Student: The target is a DUF2132 domain-containing protein, or possibly one domain of it. What does its binding site look like?

Tutor: It combines a helical surface, where hydrophobic side chains lie among charged and polar ones, with a loop near the C-terminus that offers aromatic rings. The structures and effects we discuss are all computed predictions, untested by experiment.

Student: Here is the target sequence: MHHDPLHGVKLAEILTLLEKTLGWKTMGETLNINCFINHPRLKSSLTFLRKTPWARTKVEILYLKTFHAHHPATKKLVRNLIEQKKNNTPQKAPEADTFNWPNLKNK

And here is the starting minibinder, of 76 residues: QSKKISKKQLKEFFSALRTLRFFYNLTDNPKIKREIREGMRYARKMVKKVNAKELEELIKAIRRFINFMFWKIILQ

Here is the predicted structure of the unmutated complex.
């Protein structure tokens, strides 16, 4: 029986592996989480994530995509986390299919 | 009248591009790869044409693009 890749994994372990692999700045830019960009520390980041379900969900998704992309349970786990995120977060998936770059050379 | 682009702003710009390259390697979907590459190409062209104020807006736009592409990758 294959255990899912989140079973028994502590949030501190997830943050430590992600930080070691990607660095705080890449994590913060990827997840749009300012505390990973501004003076990041493991302890304060854990405190923030424990209080902030939408951020924790993003971190768990990034962990699965980074380290367990090919695990047979990952696709379903990511889908379930996305559904949980819709219920818990003020941030939502983009509604548009295309990205619109701003006009940077305004007159 | 524009402020000069700072070394810090350039570091932030290239950090954002490095994050996009990470996403390029994270996905195997050719349409998503193409979209990321086109965004990086656009950003590299624009950094040569912008002043410091416009560079701040470019960096913000790249960060929104990173979030947009992250959602596309996870919804695959």
């Amino acid at each position: 029986m294959h255990h899912d890749p989140l079973h028994g994994v502590k949030l501190a372990e997830i943050l430590t592996l992600l930080e070691k692999t990607l660095g705080w700045k890449t994590m913060g830019e990827t997840l749009n989480i300012n505390c990973f960009i501004n003076h990041p520390r493991l302890k304060s980041s854990l405190t923030f994530l424990r209080k902030t379900p939408w951020a924790r969900t993003k971190v768990e998704i990034l962990y699965l995509k980074t380290f367990h992309a090919h695990h047979p349970a990952t696709k379903k786990l990511v889908r379930n986390l996305i559904e949980q995120k819709k219920n818990n977060t003020p941030q939502k998936a983009p509604e548009a299919d295309t990205f619109n770059w701003p006009n940077l050379k305004n007159k | 009248q524009s402020k000069k682009i700072s070394k810090k702003q350039l570091k932030e710009f290239f950090s954002a591009l490095r994050t996009l390259r990470f996403f390029y390697n994270l996905t195997d979907n050719p349409k998503i790869k193409r979209e990321i590459r086109e965004g990086m190409r656009y950003a590299r062209k624009m950094v040569k044409k912008v002043n410091a104020k416009e560079l701040e807006e470019l960096i913000k736009a790249i960060r929104r693009f990173i979030n947009f592409m992250f959602w596309k990758i996870i919804l695959q």

Each mutant makes a replacement in the parent, meaning the best binder so far. What happens with p.Lys49Gln, in helix 2?

Tutor: Binder Lys49 has no stable contact with the target, and predicted binding is essentially unchanged by the replacement. Gln49 makes a backbone hydrogen bond to target Lys105, a kind of bond that does not require glutamine. The parent stays.

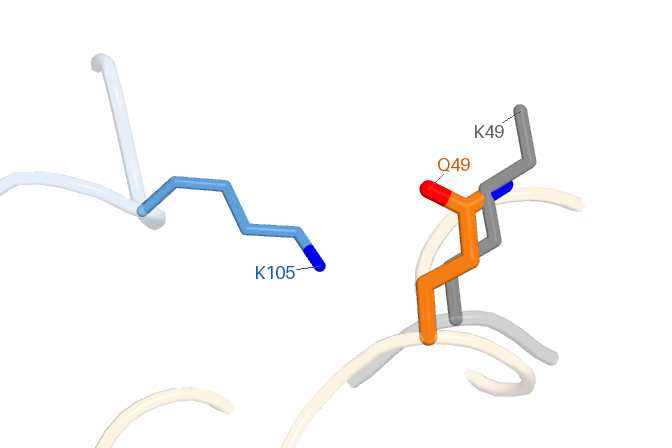
Close-up of p.Lys49Gln, with the old side chain gray, the new one orange and target Lys105 blue. Only one of the repeated predictions is pictured each time, with dashes for its possible hydrogen bonds; only those that persist from model to model count as bonds in the text.

Student: In helix 3, binder Lys72 hydrogen-bonds to the backbone of target Asp97. What if p.Lys72Glu reverses its charge?

Tutor: The mutant comes out about level in the prediction and is not kept. Glu72 only grazes Asp97, while binder Phe68 gains packing against that residue. The lost bond may be worth little, or the new packing may offset it.

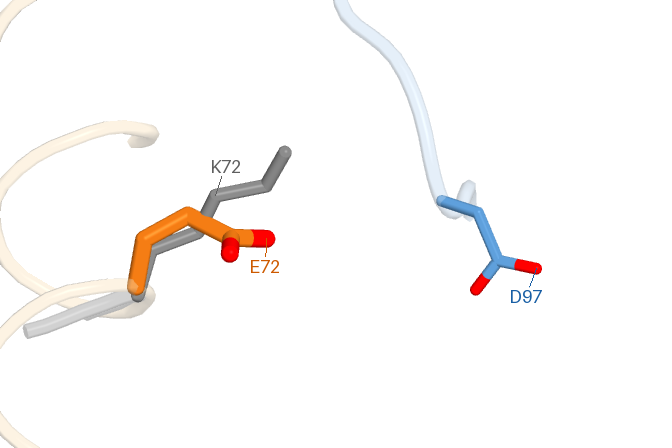
The replacement p.Lys72Glu beside target Asp97.

Student: Binder Tyr42, in helix 2, rests against target Trp101. How does p.Tyr42Ala fare?

Tutor: It is predicted to bind about as well, so tyrosine stays. Even the small alanine contacts Trp101, suggesting that the tyrosine ring adds little in this parent.

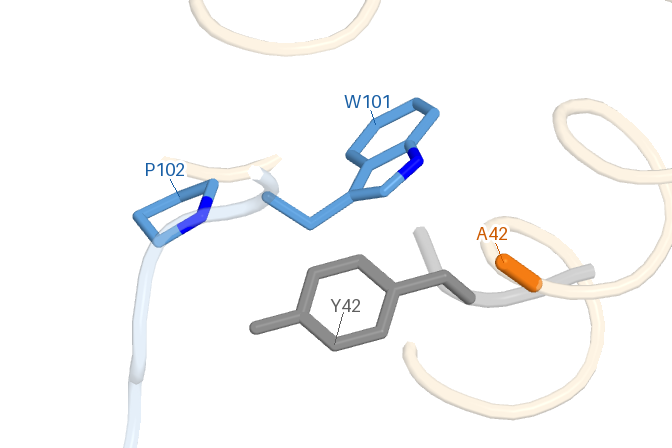
The replacement p.Tyr42Ala with target Trp101 and Pro102.

Student: What about p.Trp71Tyr? That helix 3 tryptophan lies against target Lys85, Lys92, Ala93 and Pro94.

Tutor: The modelled interaction gets stronger, and this mutant becomes the parent. Tyr71 retains only Ala93 and Pro94. Elsewhere, binder Tyr42 gains a hydrogen bond to the backbone of target Pro102, binder Phe68 meets target Asp97, and binder Ile73 makes a backbone hydrogen bond to target Lys65. The smaller ring may let the rest of the interface settle more closely.

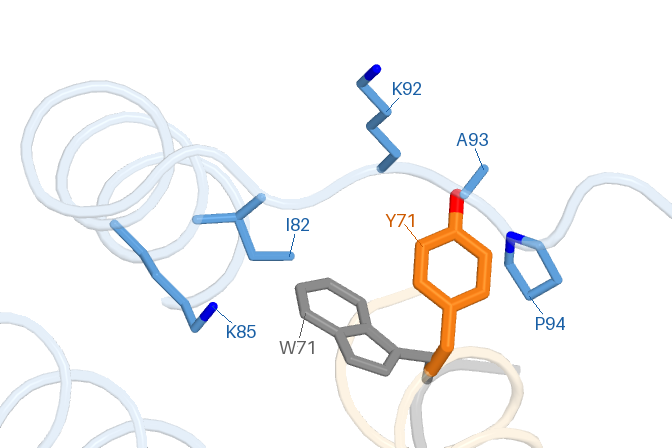
The replacement p.Trp71Tyr among target Ile82, Lys85, Lys92, Ala93 and Pro94.

Student: Binder Leu58, also in helix 3, contacts target Leu104. What does p.Leu58Met do?

Tutor: Predicted binding is much the same, and leucine stays. Methionine touches Leu104 too, so either hydrophobic side chain seems adequate.

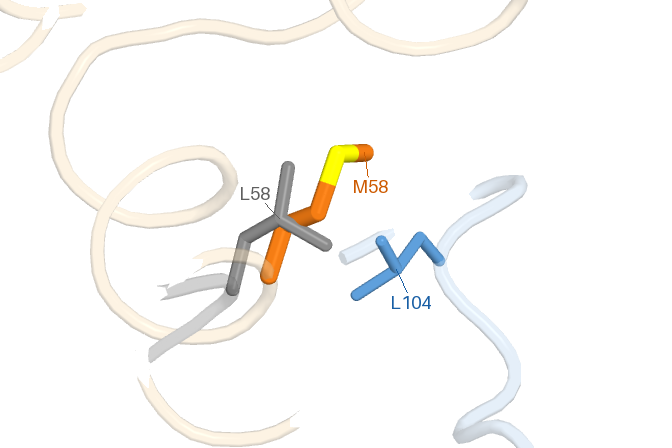
The replacement p.Leu58Met next to target Leu104.

Student: And p.Phe65Met, where the helix 3 ring sits against target Phe99 and Trp101?

Tutor: The modelled interaction holds steady, so the parent remains. Met65 contacts both rings. Binder Lys31 gains a salt bridge to target Asp97, and binder Glu35 reaches target Thr98 and the Phe99 backbone, but binder Tyr42 and Met46 let go of target Pro102 and Lys105, respectively. These shifts may cancel out.

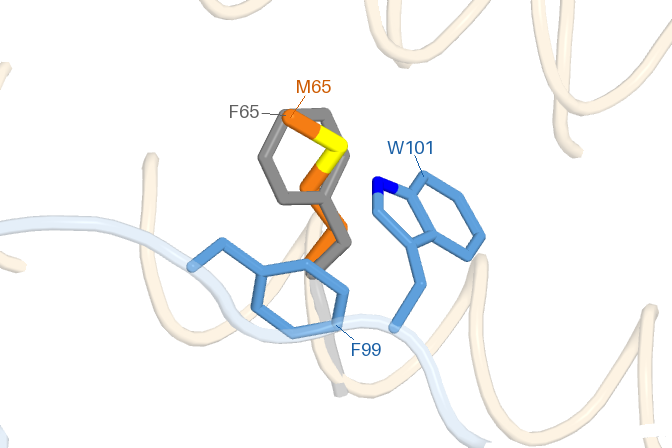
The replacement p.Phe65Met with target Phe99 and Trp101.

Student: Binder Ile66 in helix 3 only brushes target Glu29 and Thr30. What comes of p.Ile66Leu?

Tutor: Predicted binding is reduced, and isoleucine stays. Leu66 lightly touches target Thr26 and Thr30. Although some contacts form elsewhere, binder Thr19 loses its hydrogen bond to target Glu29, and binder Phe22 leaves target Leu22. A different shape here may disturb how helix 1 sits.

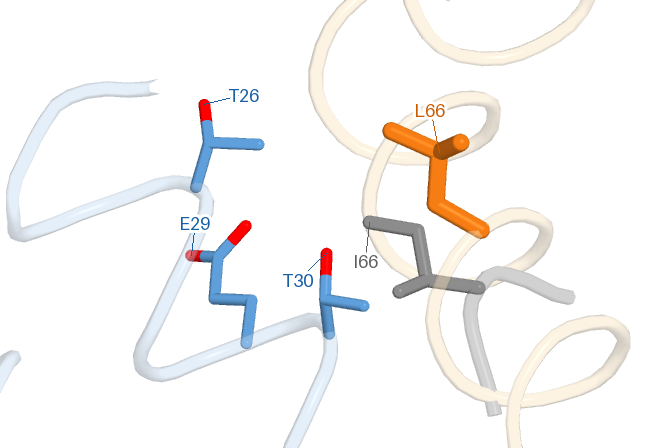
The replacement p.Ile66Leu near target Thr26, Glu29 and Thr30.

Student: From helix 3, binder Phe68 lies along target Pro94, Asp97, Thr98 and Phe99. How does p.Phe68Leu compare?

Tutor: It comes out behind in the prediction and is dropped. Leu68 keeps target Phe99 and touches Ala96, but misses the rest. A broad, flat ring probably covers this stretch of loop better than leucine can.

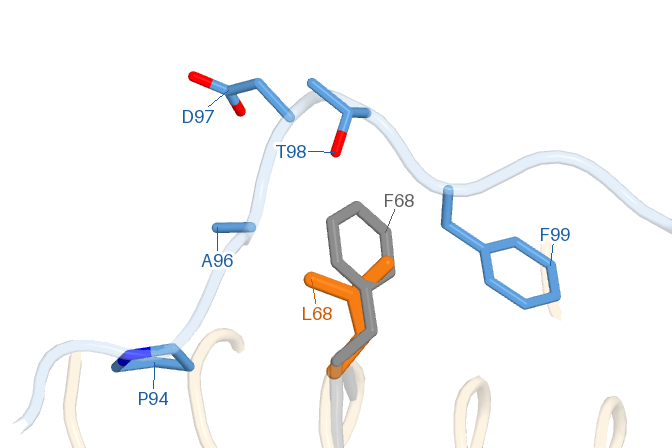
The replacement p.Phe68Leu with target Pro94, Ala96, Asp97, Thr98 and Phe99.

Student: In helix 1, binder Thr19 both packs against target Glu29 and hydrogen-bonds to it. What happens with p.Thr19Lys?

Tutor: The mutant is predicted to bind far worse and is discarded. No reliable binding arrangement emerges, so its contacts cannot be described. Lysine might seem a natural partner for glutamate, but it probably cannot reproduce the close fit of threonine's hydroxyl and methyl groups.

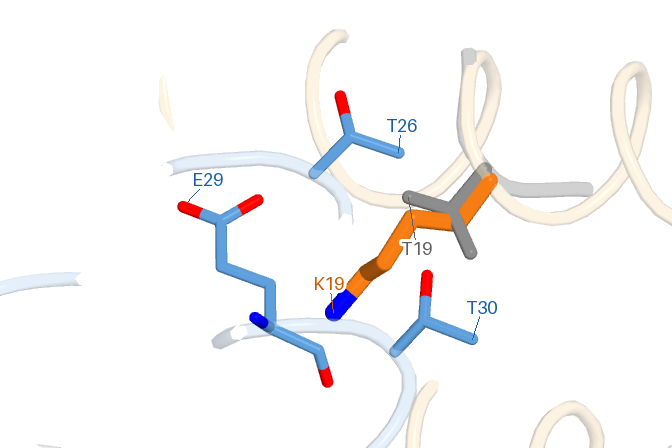
The replacement p.Thr19Lys with target Thr26, Glu29 and Thr30.

Student: Binder Leu75, in the loop after helix 3, touches target Ile82. What about p.Leu75Ile?

Tutor: The modelled interface deteriorates, so leucine stays. Ile75 finds no lasting contact. Binder Phe22 also loses target Leu62, and the hydrogen bonds from binder Tyr42 and Ile73 disappear. Branching next to the backbone may leave isoleucine poorly shaped to reach the target.

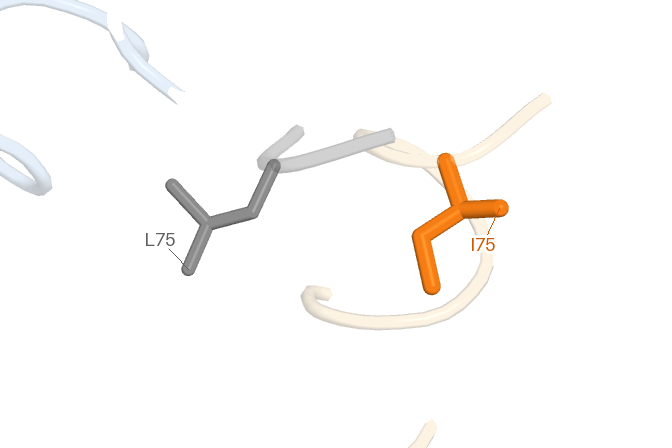
The replacement p.Leu75Ile, with the old binder laid onto the new pose and no target residue near enough to draw.

Student: In helix 3, p.Ile62Glu puts a charge where isoleucine meets target Trp101. What is the result?

Tutor: Predicted binding is about unchanged, and the parent stands. Glu62 still lies against Trp101, perhaps through its methylene groups. Other contacts are traded: binder Thr19 gains a hydrogen bond to target Thr26, for example, while binder Phe22 loses target Leu62.

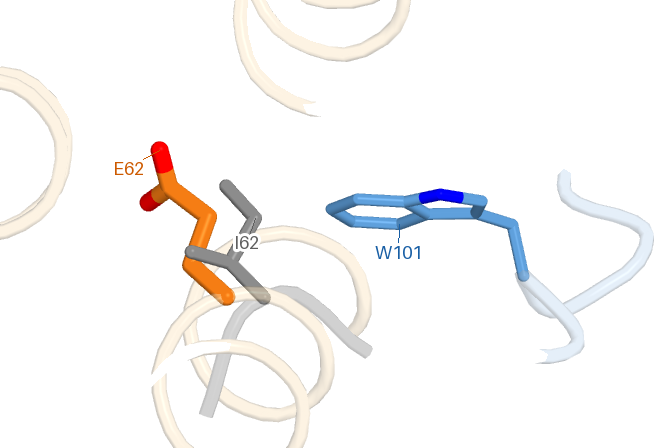
The replacement p.Ile62Glu beside target Trp101.

Student: Binder Ala16 in helix 1 scarcely reaches target Glu29. How does p.Ala16Leu do?

Tutor: It comes out ahead in the prediction and becomes the parent, with Tyr71 carried along. Leu16 packs against Glu29, probably because the longer side chain can reach the glutamate's nonpolar stem. Binder Ile74 also gains target Leu62, while binder Phe68 loses target Asp97.

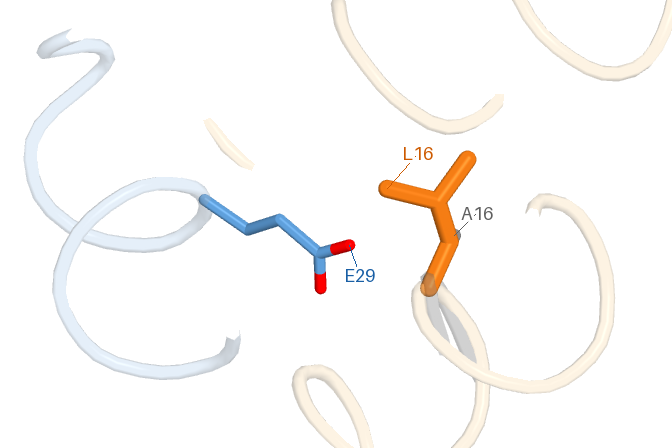
The replacement p.Ala16Leu next to target Glu29.

Student: Further along helix 1, binder Phe22 contacts target Leu22, Thr26 and Leu62. What does p.Phe22Val do?

Tutor: The modelled interaction gets weaker, and phenylalanine stays. Val22 retains only Thr26, and contacts shift elsewhere, with binder Ile74 moving from target Leu62 to Ile82. Valine seems too short to span the patch that the ring covers.

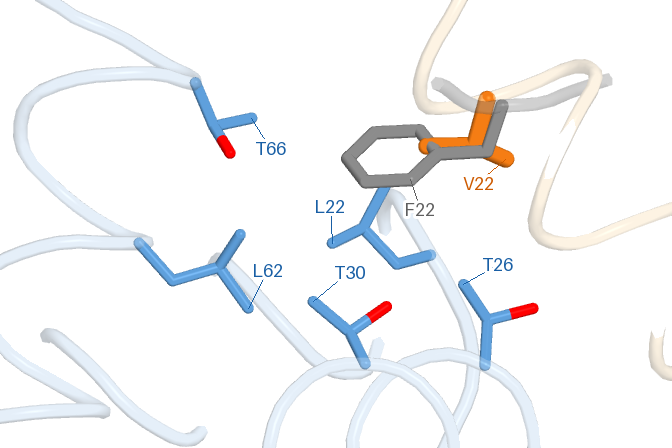
The replacement p.Phe22Val among target Leu22, Thr26, Thr30, Leu62 and Thr66.

Student: Binder Tyr42 now touches target Trp101 and hydrogen-bonds to the Pro102 backbone. What about p.Tyr42Trp?

Tutor: Predicted binding is improved, so Trp42 joins Leu16 and Tyr71 in the parent. It gives up the hydrogen bond but lies against both Trp101 and Leu104 of the target. Since alanine matches tyrosine in the earlier parent, the gain plausibly comes from the larger ring's reach to Leu104.

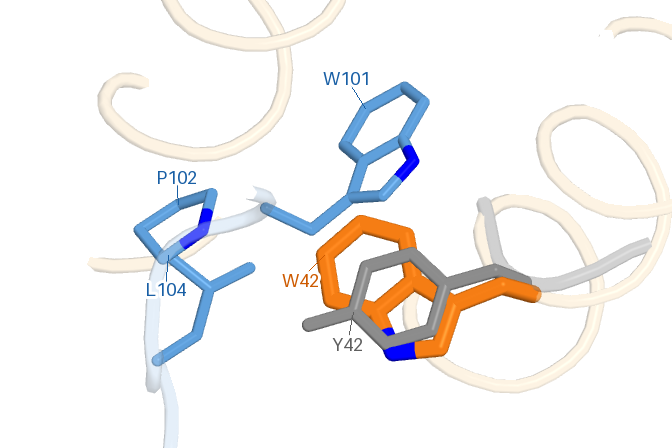
The replacement p.Tyr42Trp with target Trp101, Pro102 and Leu104.

Student: Back at binder Ile66, with its light touch on target Glu29 and Thr30, how does p.Ile66Phe fare?

Tutor: The modelled interface deteriorates sharply, and the mutant is dropped. Phe66 merely grazes Thr30. Binder Ser15 loses its hydrogen bond to target Glu29, and binder Thr19 its packing there. Binder Arg63 gains a salt bridge to Glu29 but also approaches the like charge of target Lys25. As with leucine, the likely trouble is a disturbed helix 1.

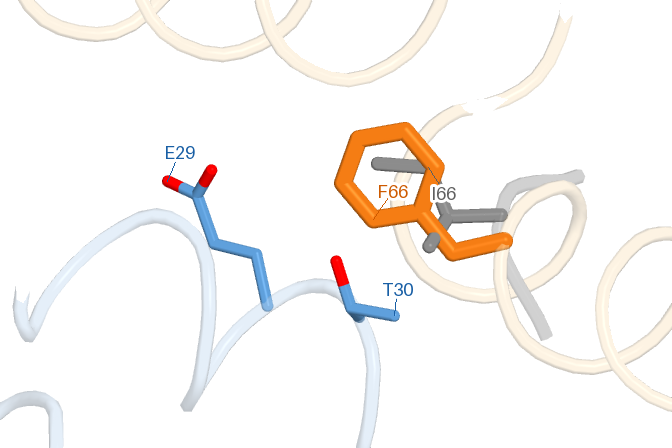
The replacement p.Ile66Phe near target Glu29 and Thr30.

Student: Binder Arg64, in helix 3, lies against target Phe99. What follows from p.Arg64Tyr?

Tutor: This mutant is predicted to bind worse, so arginine stays. Tyr64 also lies against Phe99, and the contacts do not explain the difference.

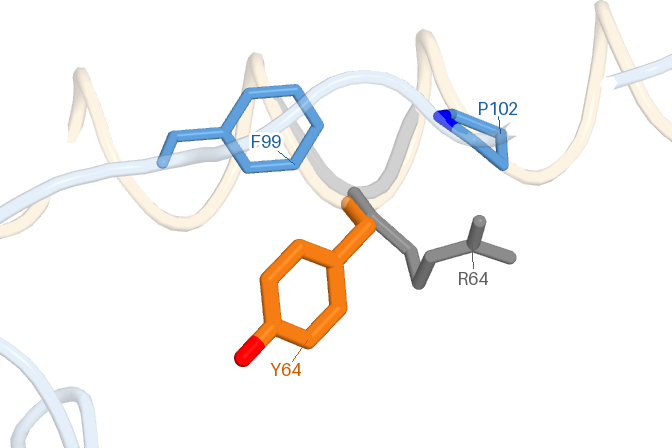
The replacement p.Arg64Tyr with target Phe99 and Pro102.

Student: In the same helix, binder Glu54 packs against target Lys105 and forms a salt bridge with it. What if p.Glu54Gln removes the charge?

Tutor: The prediction is roughly a tie, and the parent remains. Gln54 hydrogen-bonds to the backbone of target Leu104 instead, while binder Met46 and Lys49 lose their contacts with Lys105. The salt bridge appears dispensable, perhaps because the new bond compensates.

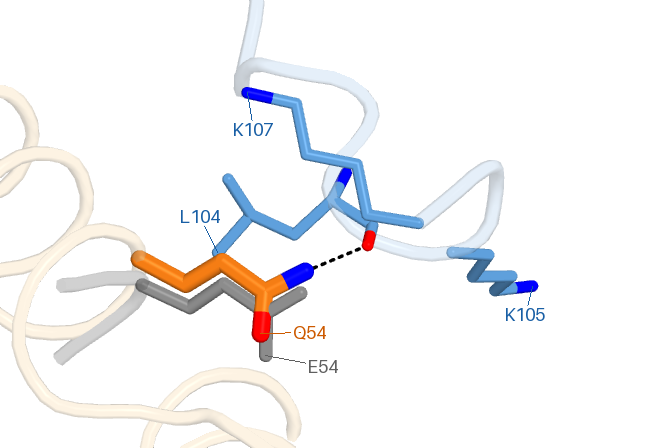
The replacement p.Glu54Gln with target Leu104, Lys105 and Lys107.

Student: What about p.Thr19Asn, at the threonine that packs against and hydrogen-bonds to target Glu29?

Tutor: Predicted binding is greatly reduced, and threonine stays. Asn19 only skims target Thr26, Glu29 and Thr30, without the hydrogen bond. Binder Leu16, Phe22 and Phe70 lose contacts on that same target helix, though binder Leu26 gains target Lys65. Together with the lysine mutant, this suggests that the position needs threonine's geometry as well as its polarity.

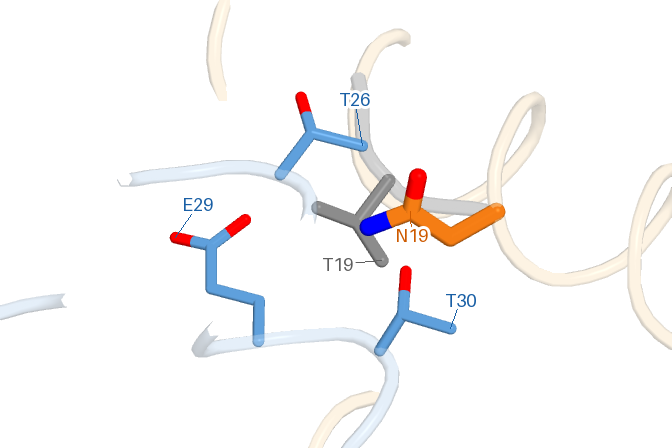
The replacement p.Thr19Asn near target Thr26, Glu29 and Thr30.

Student: In the present parent, binder Leu75 contacts target Ile61 and Ile82. What does p.Leu75Met do?

Tutor: The modelled interface improves, and the replacement is kept. Met75 holds on to target Ile61 and reaches Lys85 in place of Ile82, while binder Ile74 loses target Lys65. A flexible, unbranched chain may fit this surface more easily than leucine or isoleucine.

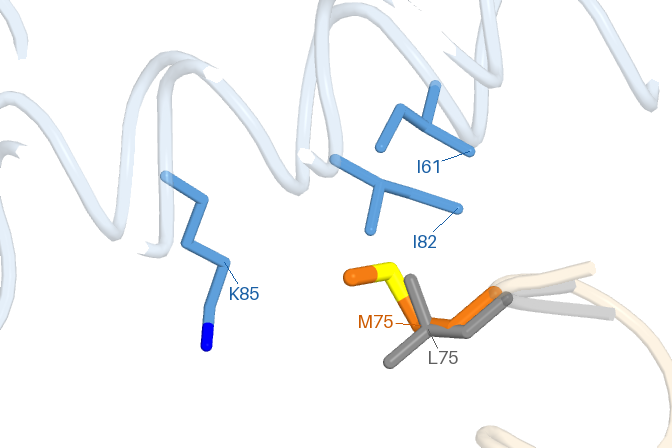
The replacement p.Leu75Met with target Ile61, Ile82 and Lys85.

Student: Which design is best overall?

Tutor: The one carrying p.Ala16Leu, p.Tyr42Trp, p.Trp71Tyr and p.Leu75Met. It is predicted to bind far better than the starting design, with a confidently modelled interface.

Its sequence is: QSKKISKKQLKEFFSLLRTLRFFYNLTDNPKIKREIREGMRWARKMVKKVNAKELEELIKAIRRFINFMFYKIIMQ

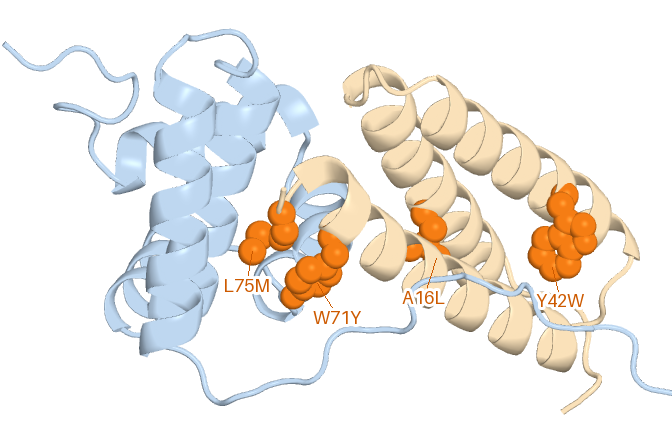
The whole final complex, with the target pale blue, the binder pale orange and side chains that differ from the start as orange spheres.

Student: So what does this target want from a binder?

Tutor: On the helical surface, the predictions favor a close fit around target Glu29, with hydrogen bonds from binder Ser15 and Thr19 and packing from Leu16. Beside these, they favor a large ring at binder position 22, spanning target Leu22, Thr26 and Leu62. Binder Phe23 and Phe70 cover target Thr30, though neither is varied here, and a flexible methionine at binder position 75 suits target Ile61 and Lys85.

Along the target loop, the predictions favor broad aromatic side chains: binder Phe68 against target Asp97 to Phe99, and binder Trp42 against target Trp101 and Leu104. They prefer arginine to tyrosine at binder position 64, and tyrosine to tryptophan at 71, possibly for indirect reasons. Binder positions 49, 54, 58, 62, 65 and 72 tolerate the replacement tried at each.

In the binder, the predictions argue against lysine or asparagine at 19, smaller aliphatic side chains at 22 and 68, and isoleucine at 75. They also favor keeping Ile66 over leucine or phenylalanine: it hardly meets the target, yet its shape seems to matter for the contacts around it.